A tyrosine on a helix of the target, an antibiotic biosynthesis monooxygenase from Parachlamydiales, lies amid a mostly helical site with both greasy and acidic side chains. Facing it is a 78-residue minibinder. The complexes described here are models, and every binding outcome is predicted from them rather than measured.

Target sequence: MFAVIYRGYVKTGCEAYYLECWTTVASYFVEECGALGSTLHKTDEGMWIAYSKWPDKATRDALWSSGKGEANAKLPLHVQEAINGLKLCLEEEKLLPEICMEVLEEIAPRRF

Starting binder: QSAREREEKRERARFKGRMVTRHVAREKGGISPEEQRRLESYMEREILARLEANDFSPEEKFPFVSAFLNEAAERFAQ

Predicted structure:
């Protein structure tokens, strides 16, 4: 199981649009592309952090072109537009590299 | 404009209307399914009208959507 952390800073006034673009993309990935779940966070210091799980890295990588951050042209138009919205909302001078991880163990609360 | 271009504008308006509605629902802590359907339909029509009238260039698209999200939040507070 593969997981990835994305980190960045959202431009002032773009927070709502970033959140909605992220929700659009993440929902599509879970519903149509085999993603295993995603969570978006904001730290007390103002960093925006997304955590995403996938069956493997290849499944995640298939959704992107060979260029980093470029959407696969076969994604629906509205998903491609939402991905572009994410890029437009981010402070480019504060971009941080993704962190790729192997999931070793996962503990979840009991369901009722 | 071609039939394909008209359909793309409708698709864009529909999904942006869903974005706005989801944002309003967050600000209110939820909305009923009926309120959701009404707001989605309303926002789709408003966004499509702006797209058809060419009220903004591609470069202006980003500020337009931000303004609609802010306006929807203000209406939600009522």
């Amino acid at each position: 199981m593969f997981a990835v952390i994305y980190r960045g800073y959202v431009k002032t006034g773009c927070e709502a649009y970033y959140l909605e673009c992220w929700t659009t993309v993440a929902s599509y990935f879970v519903e149509e592309c085999g993603a295993l779940g995603s969570t978006l966070h904001k730290t007390d210091e103002g960093m925006w952090i997304a955590y995403s799980k996938w069956p493997d890295k290849a499944t995640r990588d298939a959704l992107w072109s060979s260029g980093k951050g470029e959407a696969n042209a076969k994604l629906p138009l509205h998903v491609q537009e939402a991905i572009n919205g994410l890029k437009l909302c981010l402070e480019e001078e504060k971009l941080l590299p993704e962190i790729c991880m192997e999931v070793l163990e996962e503990i979840a609360p009991r369901r009722f | 404009q071609s039939a394909r271009e008209r359909e793309e504008k409708r698709e864009r308006a529909r999904f942006k209307g869903r974005m706005v509605t989801r944002h309003v629902a967050r600000e209110k802590g939820g909305i009923s399914p009926e309120e959701q359907r009404r707001l989605e339909s309303y926002m789709e029509r408003e966004i499509l009208a702006r797209l058809e009238a060419n009220d903004f260039s591609p470069e202006e698209k980003f500020p337009f959507v931000s303004a609609f999200l802010n306006e929807a939040a203000e209406r939600f507070a009522q």

That tyrosine is the target's Y17, touched by the binder's first and third helices. The first helix also passes the target's glutamates E20 and E81. Each round makes one or more swaps in the parent sequence, the best binder so far, and is compared with it.

## Round 1: M19V

What happens when methionine becomes valine? M19V changes a first-helix residue that rests against the target's Y17, E20 and C21. Predicted affinity decreases sharply. The model finds no reliable placement for the binder, perhaps because valine is too short to fill the space.

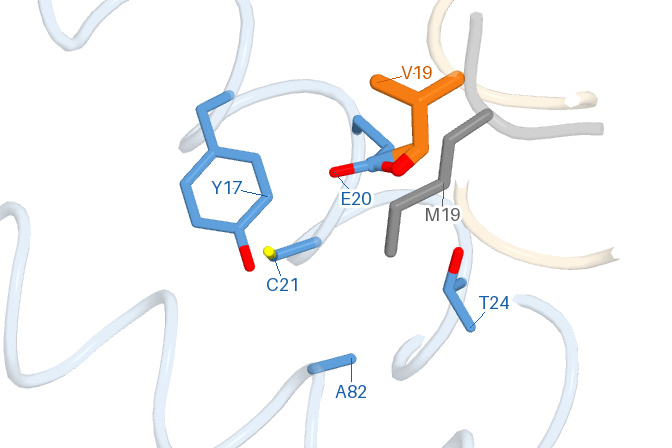
M19V beside target Y17, E20 and C21, with the old side chain gray, the new one orange and target residues blue. Throughout, dashed lines are the polar contacts of just the one model drawn; only those that persist from model to model count as bonds in the text.

## Round 2: E11Q/R26A

How does the first helix take the removal of two charges? In E11Q/R26A, the glutamate only grazes target L77 and H78, while the arginine leans on L19, forms a salt bridge with E20 and hydrogen-bonds to T23. The modelled interface deteriorates badly, leaving the pose uncertain. Alanine cannot supply arginine's bonds, a likely cause, though E11Q may contribute.

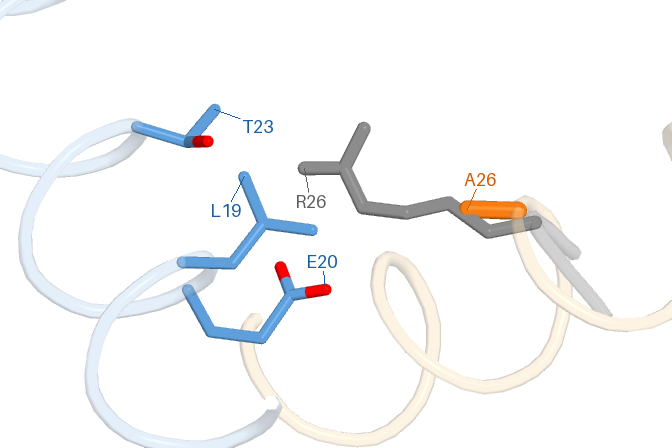
R26A overlaid on the earlier pose, near target L19, E20 and T23.

## Round 3: R12L

Can leucine stand in for arginine? R12L replaces a side chain that lies against target E81 and pairs with its charge. The swap is expected to reduce affinity, and no dependable pose emerges. Leucine offers a carboxylate neither charge nor hydrogen bond, which suggests that this position needs a polar tip.

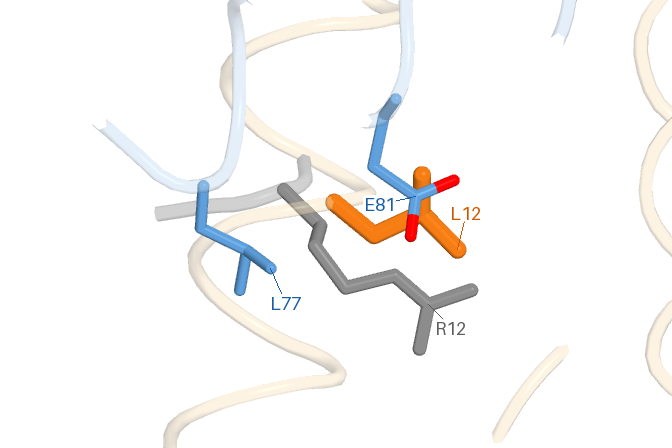
R12L with target L77 and E81.

## Round 4: E11A/F15M/R26Y

What if an aromatic ring leaves one position and appears at another? E11A/F15M/R26Y alters the light touch of E11 on target L77 and H78, the ring of F15 against H78, and the contacts of R26 with L19, E20 and T23. Together they are predicted to destabilize the complex severely. With no trustworthy pose, blame is hard to assign, but tyrosine cannot replace the salt bridge to E20.

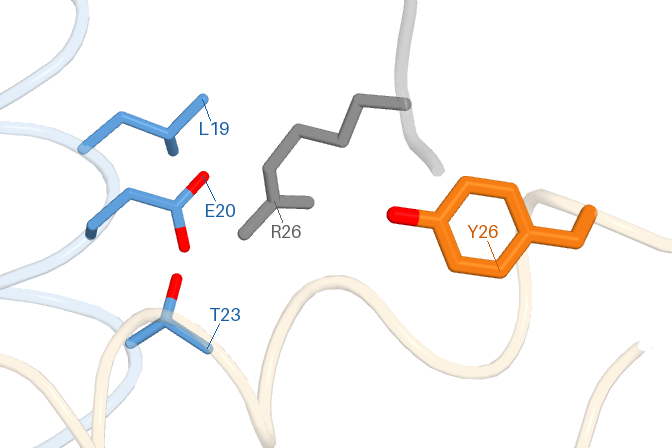
R26Y overlaid on the earlier pose, near target L19, E20 and T23.

## Round 5: K16R/H23F

Do similar side chains do similar jobs? K16R/H23F keeps a positive charge where lysine pairs with target E81, and a ring where histidine meets A16 and E20. Predicted affinity falls steeply, and the binder's position becomes unclear. Phenylalanine may suit acidic E20 less than polar histidine does, although the bulkier arginine could also be responsible.

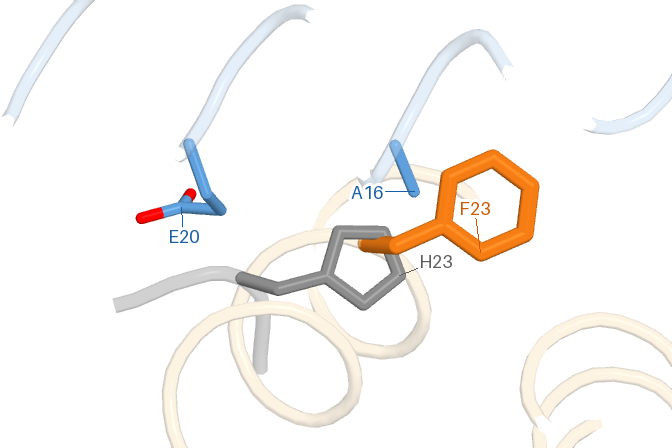
H23F with target A16 and E20.

## Round 6: E8D/F15L/H23V

How do smaller side chains fare along the first helix? E8D/F15L/H23V trims the residues touching target L77, H78, and A16 and E20, respectively. The modelled interface deteriorates greatly, with no settled arrangement to inspect. Shorter reach at several points is a plausible explanation.

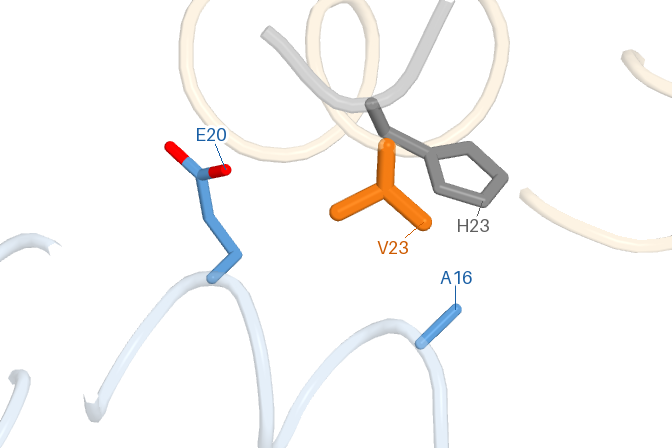
H23V with target A16 and E20.

## Round 7: K61R

What about a residue with no lasting hold on the target? K61R exchanges one such third-helix side chain for another positive one. Predicted affinity increases greatly, and this variant becomes the parent sequence.

The arginine makes no persistent contact either, but other residues shift. Binder H23 gains a hydrogen bond to target E20, S66 settles against Y17, and L69 meets E20, while R22 loses its packing against E20. The benefit seems indirect, and the contacts do not reveal how arginine brings it about.

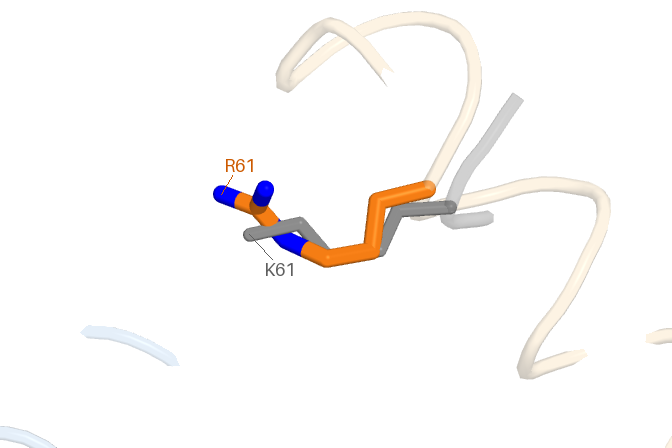
K61R, with no target residue near enough to be drawn.

## Round 8: E11N/R12Q/F15I

What follows from trading charges for amides and a ring for a branched chain? E11N/R12Q/F15I changes the residues that brush target L77, form a salt bridge with E81 and lie against H78, respectively. Predicted affinity is essentially unchanged, so the parent sequence stays.

Binder N11 makes no regular contact, but Q12 hydrogen-bonds to E81, I15 still meets H78, and S66 gains a hydrogen bond to the backbone of target G13. Unlike leucine in round 3, glutamine can donate a hydrogen bond, which may be why it is tolerated here.

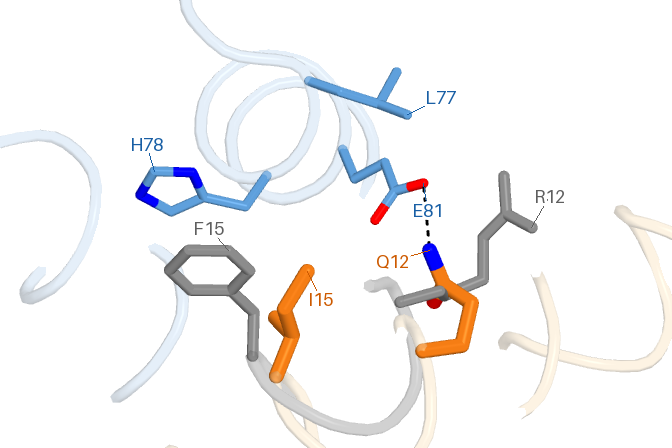
R12Q and F15I with target L77, H78 and E81.

## Round 9: F15Y/M19F

Is there room for more bulk? F15Y/M19F adds a hydroxyl to the ring touching target H78 and puts a ring where methionine meets Y17, E20 and C21. The pair is expected to reduce affinity drastically. The model cannot place the binder with confidence, and crowding at either position could be the reason.

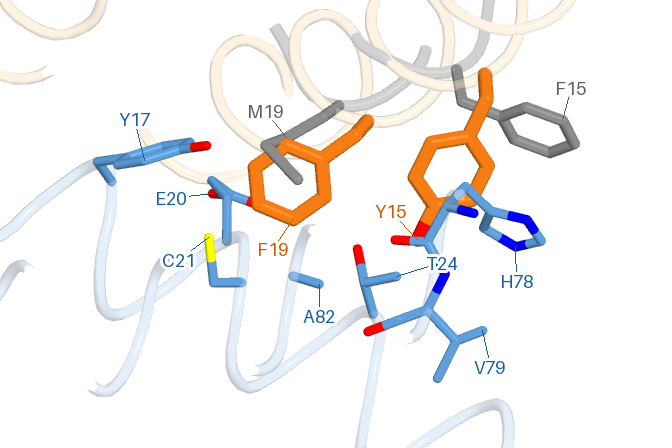
M19F and F15Y overlaid on the earlier pose, near target Y17, E20, C21 and H78.

## Round 10: N54R/P58A

What do swaps around the start of the third helix do? N54R/P58A changes a loop asparagine and a helical proline, neither in sustained contact with the target. They are predicted to stabilize the complex, and both enter the parent sequence.

Neither new residue gains a lasting contact, so the interface offers no direct explanation. Alanine may ease the local backbone, or the added positive charge may suit an acidic target.

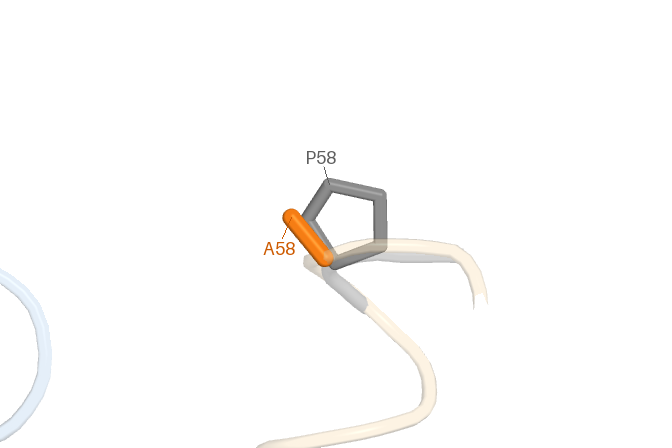
P58A, with no target residue near enough to be drawn.

## Round 11: F15A/R26E

What comes of removing a ring and reversing a charge? F15A/R26E affects the binder's contact with target H78 and the arginine that engages L19, E20 and T23. Predicted affinity decreases heavily, and the pose is unresolved. Alanine probably leaves a gap, and the new glutamate would be expected to repel E20.

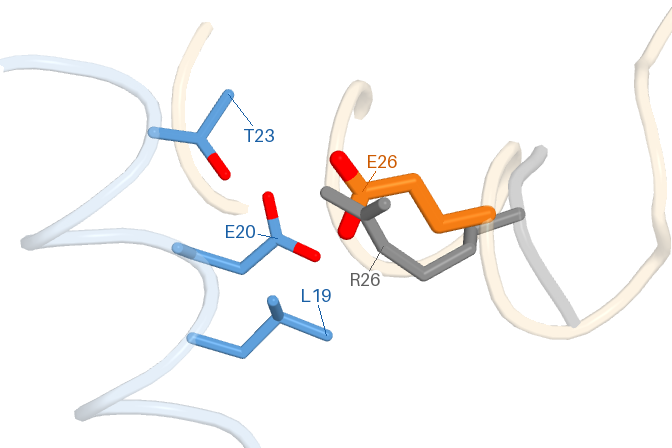
R26E overlaid on the earlier pose, near target L19, E20 and T23.

## Round 12: E11D/F15Y/K16N

How does the target's L77–E81 stretch respond to different polar neighbors? E11D/F15Y/K16N alters a faint contact with L77, the ring beside H78 and a salt bridge to E81. The modelled interface deteriorates markedly, and no firm pose remains. Tyrosine at 15 recurs from round 9, which casts suspicion on its hydroxyl, but asparagine also gives up lysine's reach and charge.

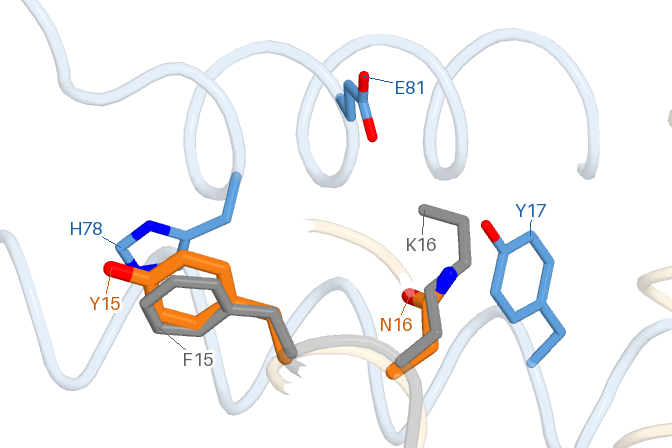
F15Y and K16N overlaid on the earlier pose, near target Y17, H78 and E81.

## Round 13: F15Q/N70L

Can polar and greasy character trade places? F15Q/N70L puts an amide where the ring meets target H78, and leucine where third-helix N70 now hydrogen-bonds to the backbone of target G13. The complex is predicted to be strongly destabilized, its geometry left in doubt. Leucine's side chain cannot make that bond, and glutamine is probably a poor substitute for nonpolar packing.

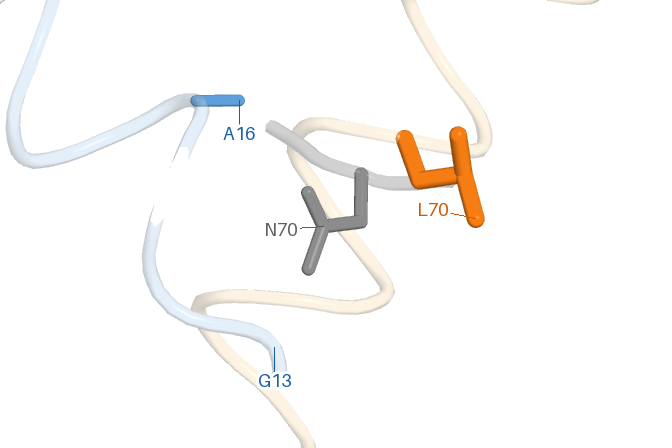
N70L overlaid on the earlier pose, near target G13 and A16.

## Round 14: E11H/R22E/H23R

Does it matter where the charges sit? In E11H/R22E/H23R, E11 skims target L77, and H23 touches A16 and hydrogen-bonds to E20. Binder R22 engages both the charge and the backbone of E20, lies against T23 and hydrogen-bonds to T24. Predicted affinity drops a long way, with no credible pose. Glutamate at 22 probably repels E20, and an arginine next door evidently does not rescue the combination.

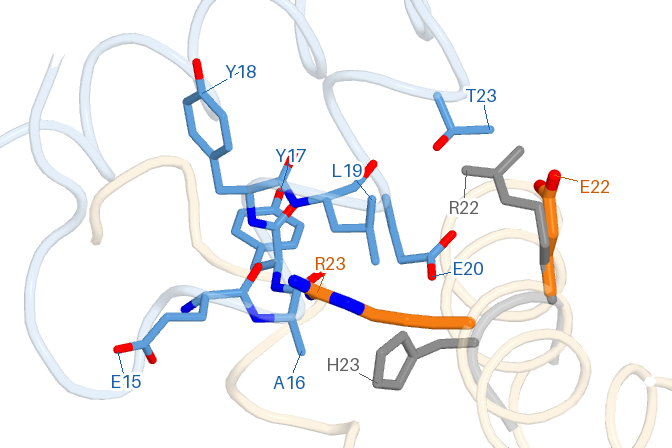
R22E and H23R overlaid on the earlier pose, near target A16, L19, E20 and T23.

## Round 15: K16F/M19I/F62M

What happens with new nonpolar side chains on both helices? K16F/M19I/F62M replaces a lysine paired with target E81, the methionine against Y17, E20 and C21, and a third-helix ring among C14, Y17, L88 and C89. The modelled interface improves, and all three swaps join the parent sequence.

Binder F16 lies against E81, I19 keeps Y17 and E20 but not C21, and M62 retains the old ring's partners. Nearby, F15 extends to target T24 and E81, while R12 shifts its packing from E81 to L77. A snugger overall fit may outweigh the lost salt bridge, though no single swap can claim the credit.

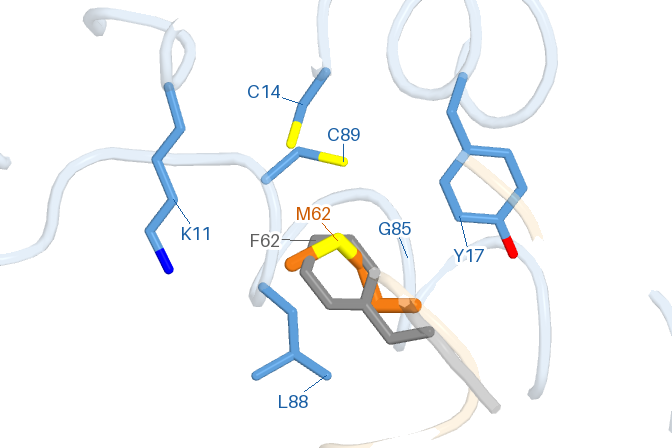
F62M with target C14, Y17, L88 and C89.

## Round 16: F16R/I19L/R61L

What if the arginine beside target E81 comes from the other helix? In F16R/I19L/R61L, F16 rests on E81, I19 meets Y17 and E20, and R61 by now touches E81 and forms a salt bridge with it. This set is expected to reduce affinity substantially.

Binder R16 pairs with E81, L19 keeps the same partners, and L61 still touches E81 but has no charge. Elsewhere, R12 loses its salt bridge to E81, E11 leaves L77, and the backbone of A58 loses a hydrogen bond to target N84. One new charge pair apparently cannot offset these losses.

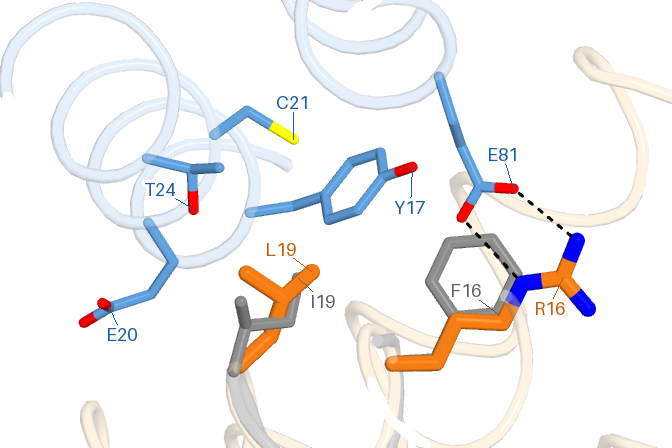
I19L and F16R with target Y17, E20 and E81.

## Round 17: F15R/F16N/N70T

How do polar residues serve in place of the adjacent rings? F15R/F16N/N70T replaces F15, now nestled against target T24, H78, E81 and A82, along with F16 on E81 and N70, which bonds to the G13 backbone. Predicted affinity decreases sharply, and the binder has no well-defined placement. Lost nonpolar packing is a likely cause, and threonine may also fall short of G13.

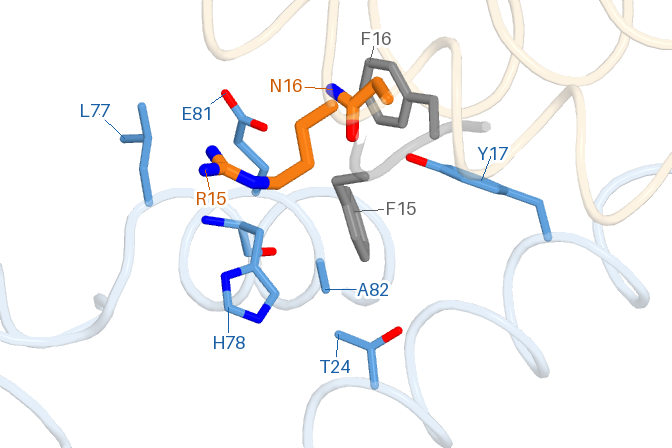
F15R and F16N overlaid on the earlier pose, near target T24, H78, E81 and A82.

## Round 18: F16L

Are two greasy side chains interchangeable at position 16? F16L changes only the ring that rests against target E81. The modelled interface deteriorates considerably, so phenylalanine stays.

Leucine merely grazes target Y17. Binder R12 regains its packing against E81, but both it and E8 leave L77, and A58 loses its backbone bond to N84. The ring's size and flat shape seem to matter beyond its greasiness.

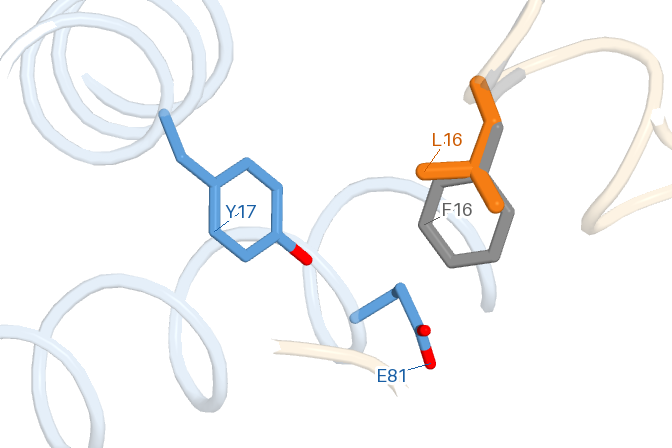
F16L with target Y17 and E81.

## What the target asks of a binder

The best design comes from round 15 and carries K16F/M19I/N54R/P58A/K61R/F62M. Its interface is modelled with confidence, and its predicted affinity is far above that of the starting binder.

Best binder: QSAREREEKRERARFFGRIVTRHVAREKGGISPEEQRRLESYMEREILARLEARDFSAEERMPFVSAFLNEAAERFAQ

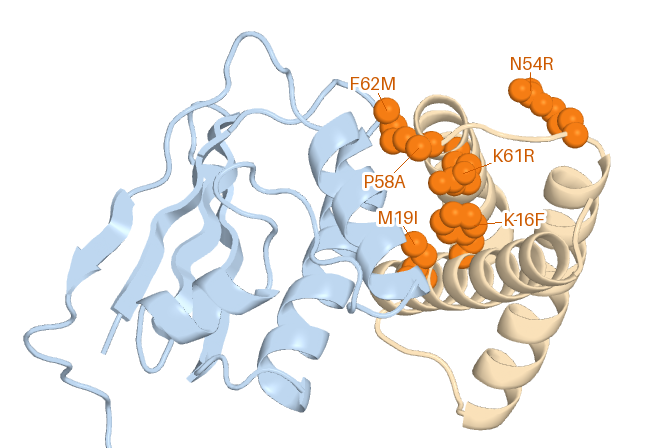
The whole final complex, with the target pale blue, the binder pale orange and side chains that differ from the start as orange spheres.

The predictions favor nonpolar packing around target Y17, supplied by binder I19, M62, V65 and L69, with M62 also reaching C14, L88 and C89. They favor a sizeable nonpolar residue at 15 against H78, where phenylalanine is retained and isoleucine is tolerated in one combination. At 16, phenylalanine against E81 fares much better than leucine.

Around this packing, the models favor polar partners for the target's glutamates: R22, H23 and R26 for E20, and R12 and R61 for E81, with glutamine a possible alternative at 12. Binder S66 and N70 hydrogen-bond to the G13 backbone, and the backbone of A58 to N84.

The clearest things to avoid, each tested alone, are valine at 19 and leucine at 12 or 16. Combined swaps also argue, less directly, against acidic residues facing E20, against giving up H23, R26 or N70, and against small or polar side chains at 15.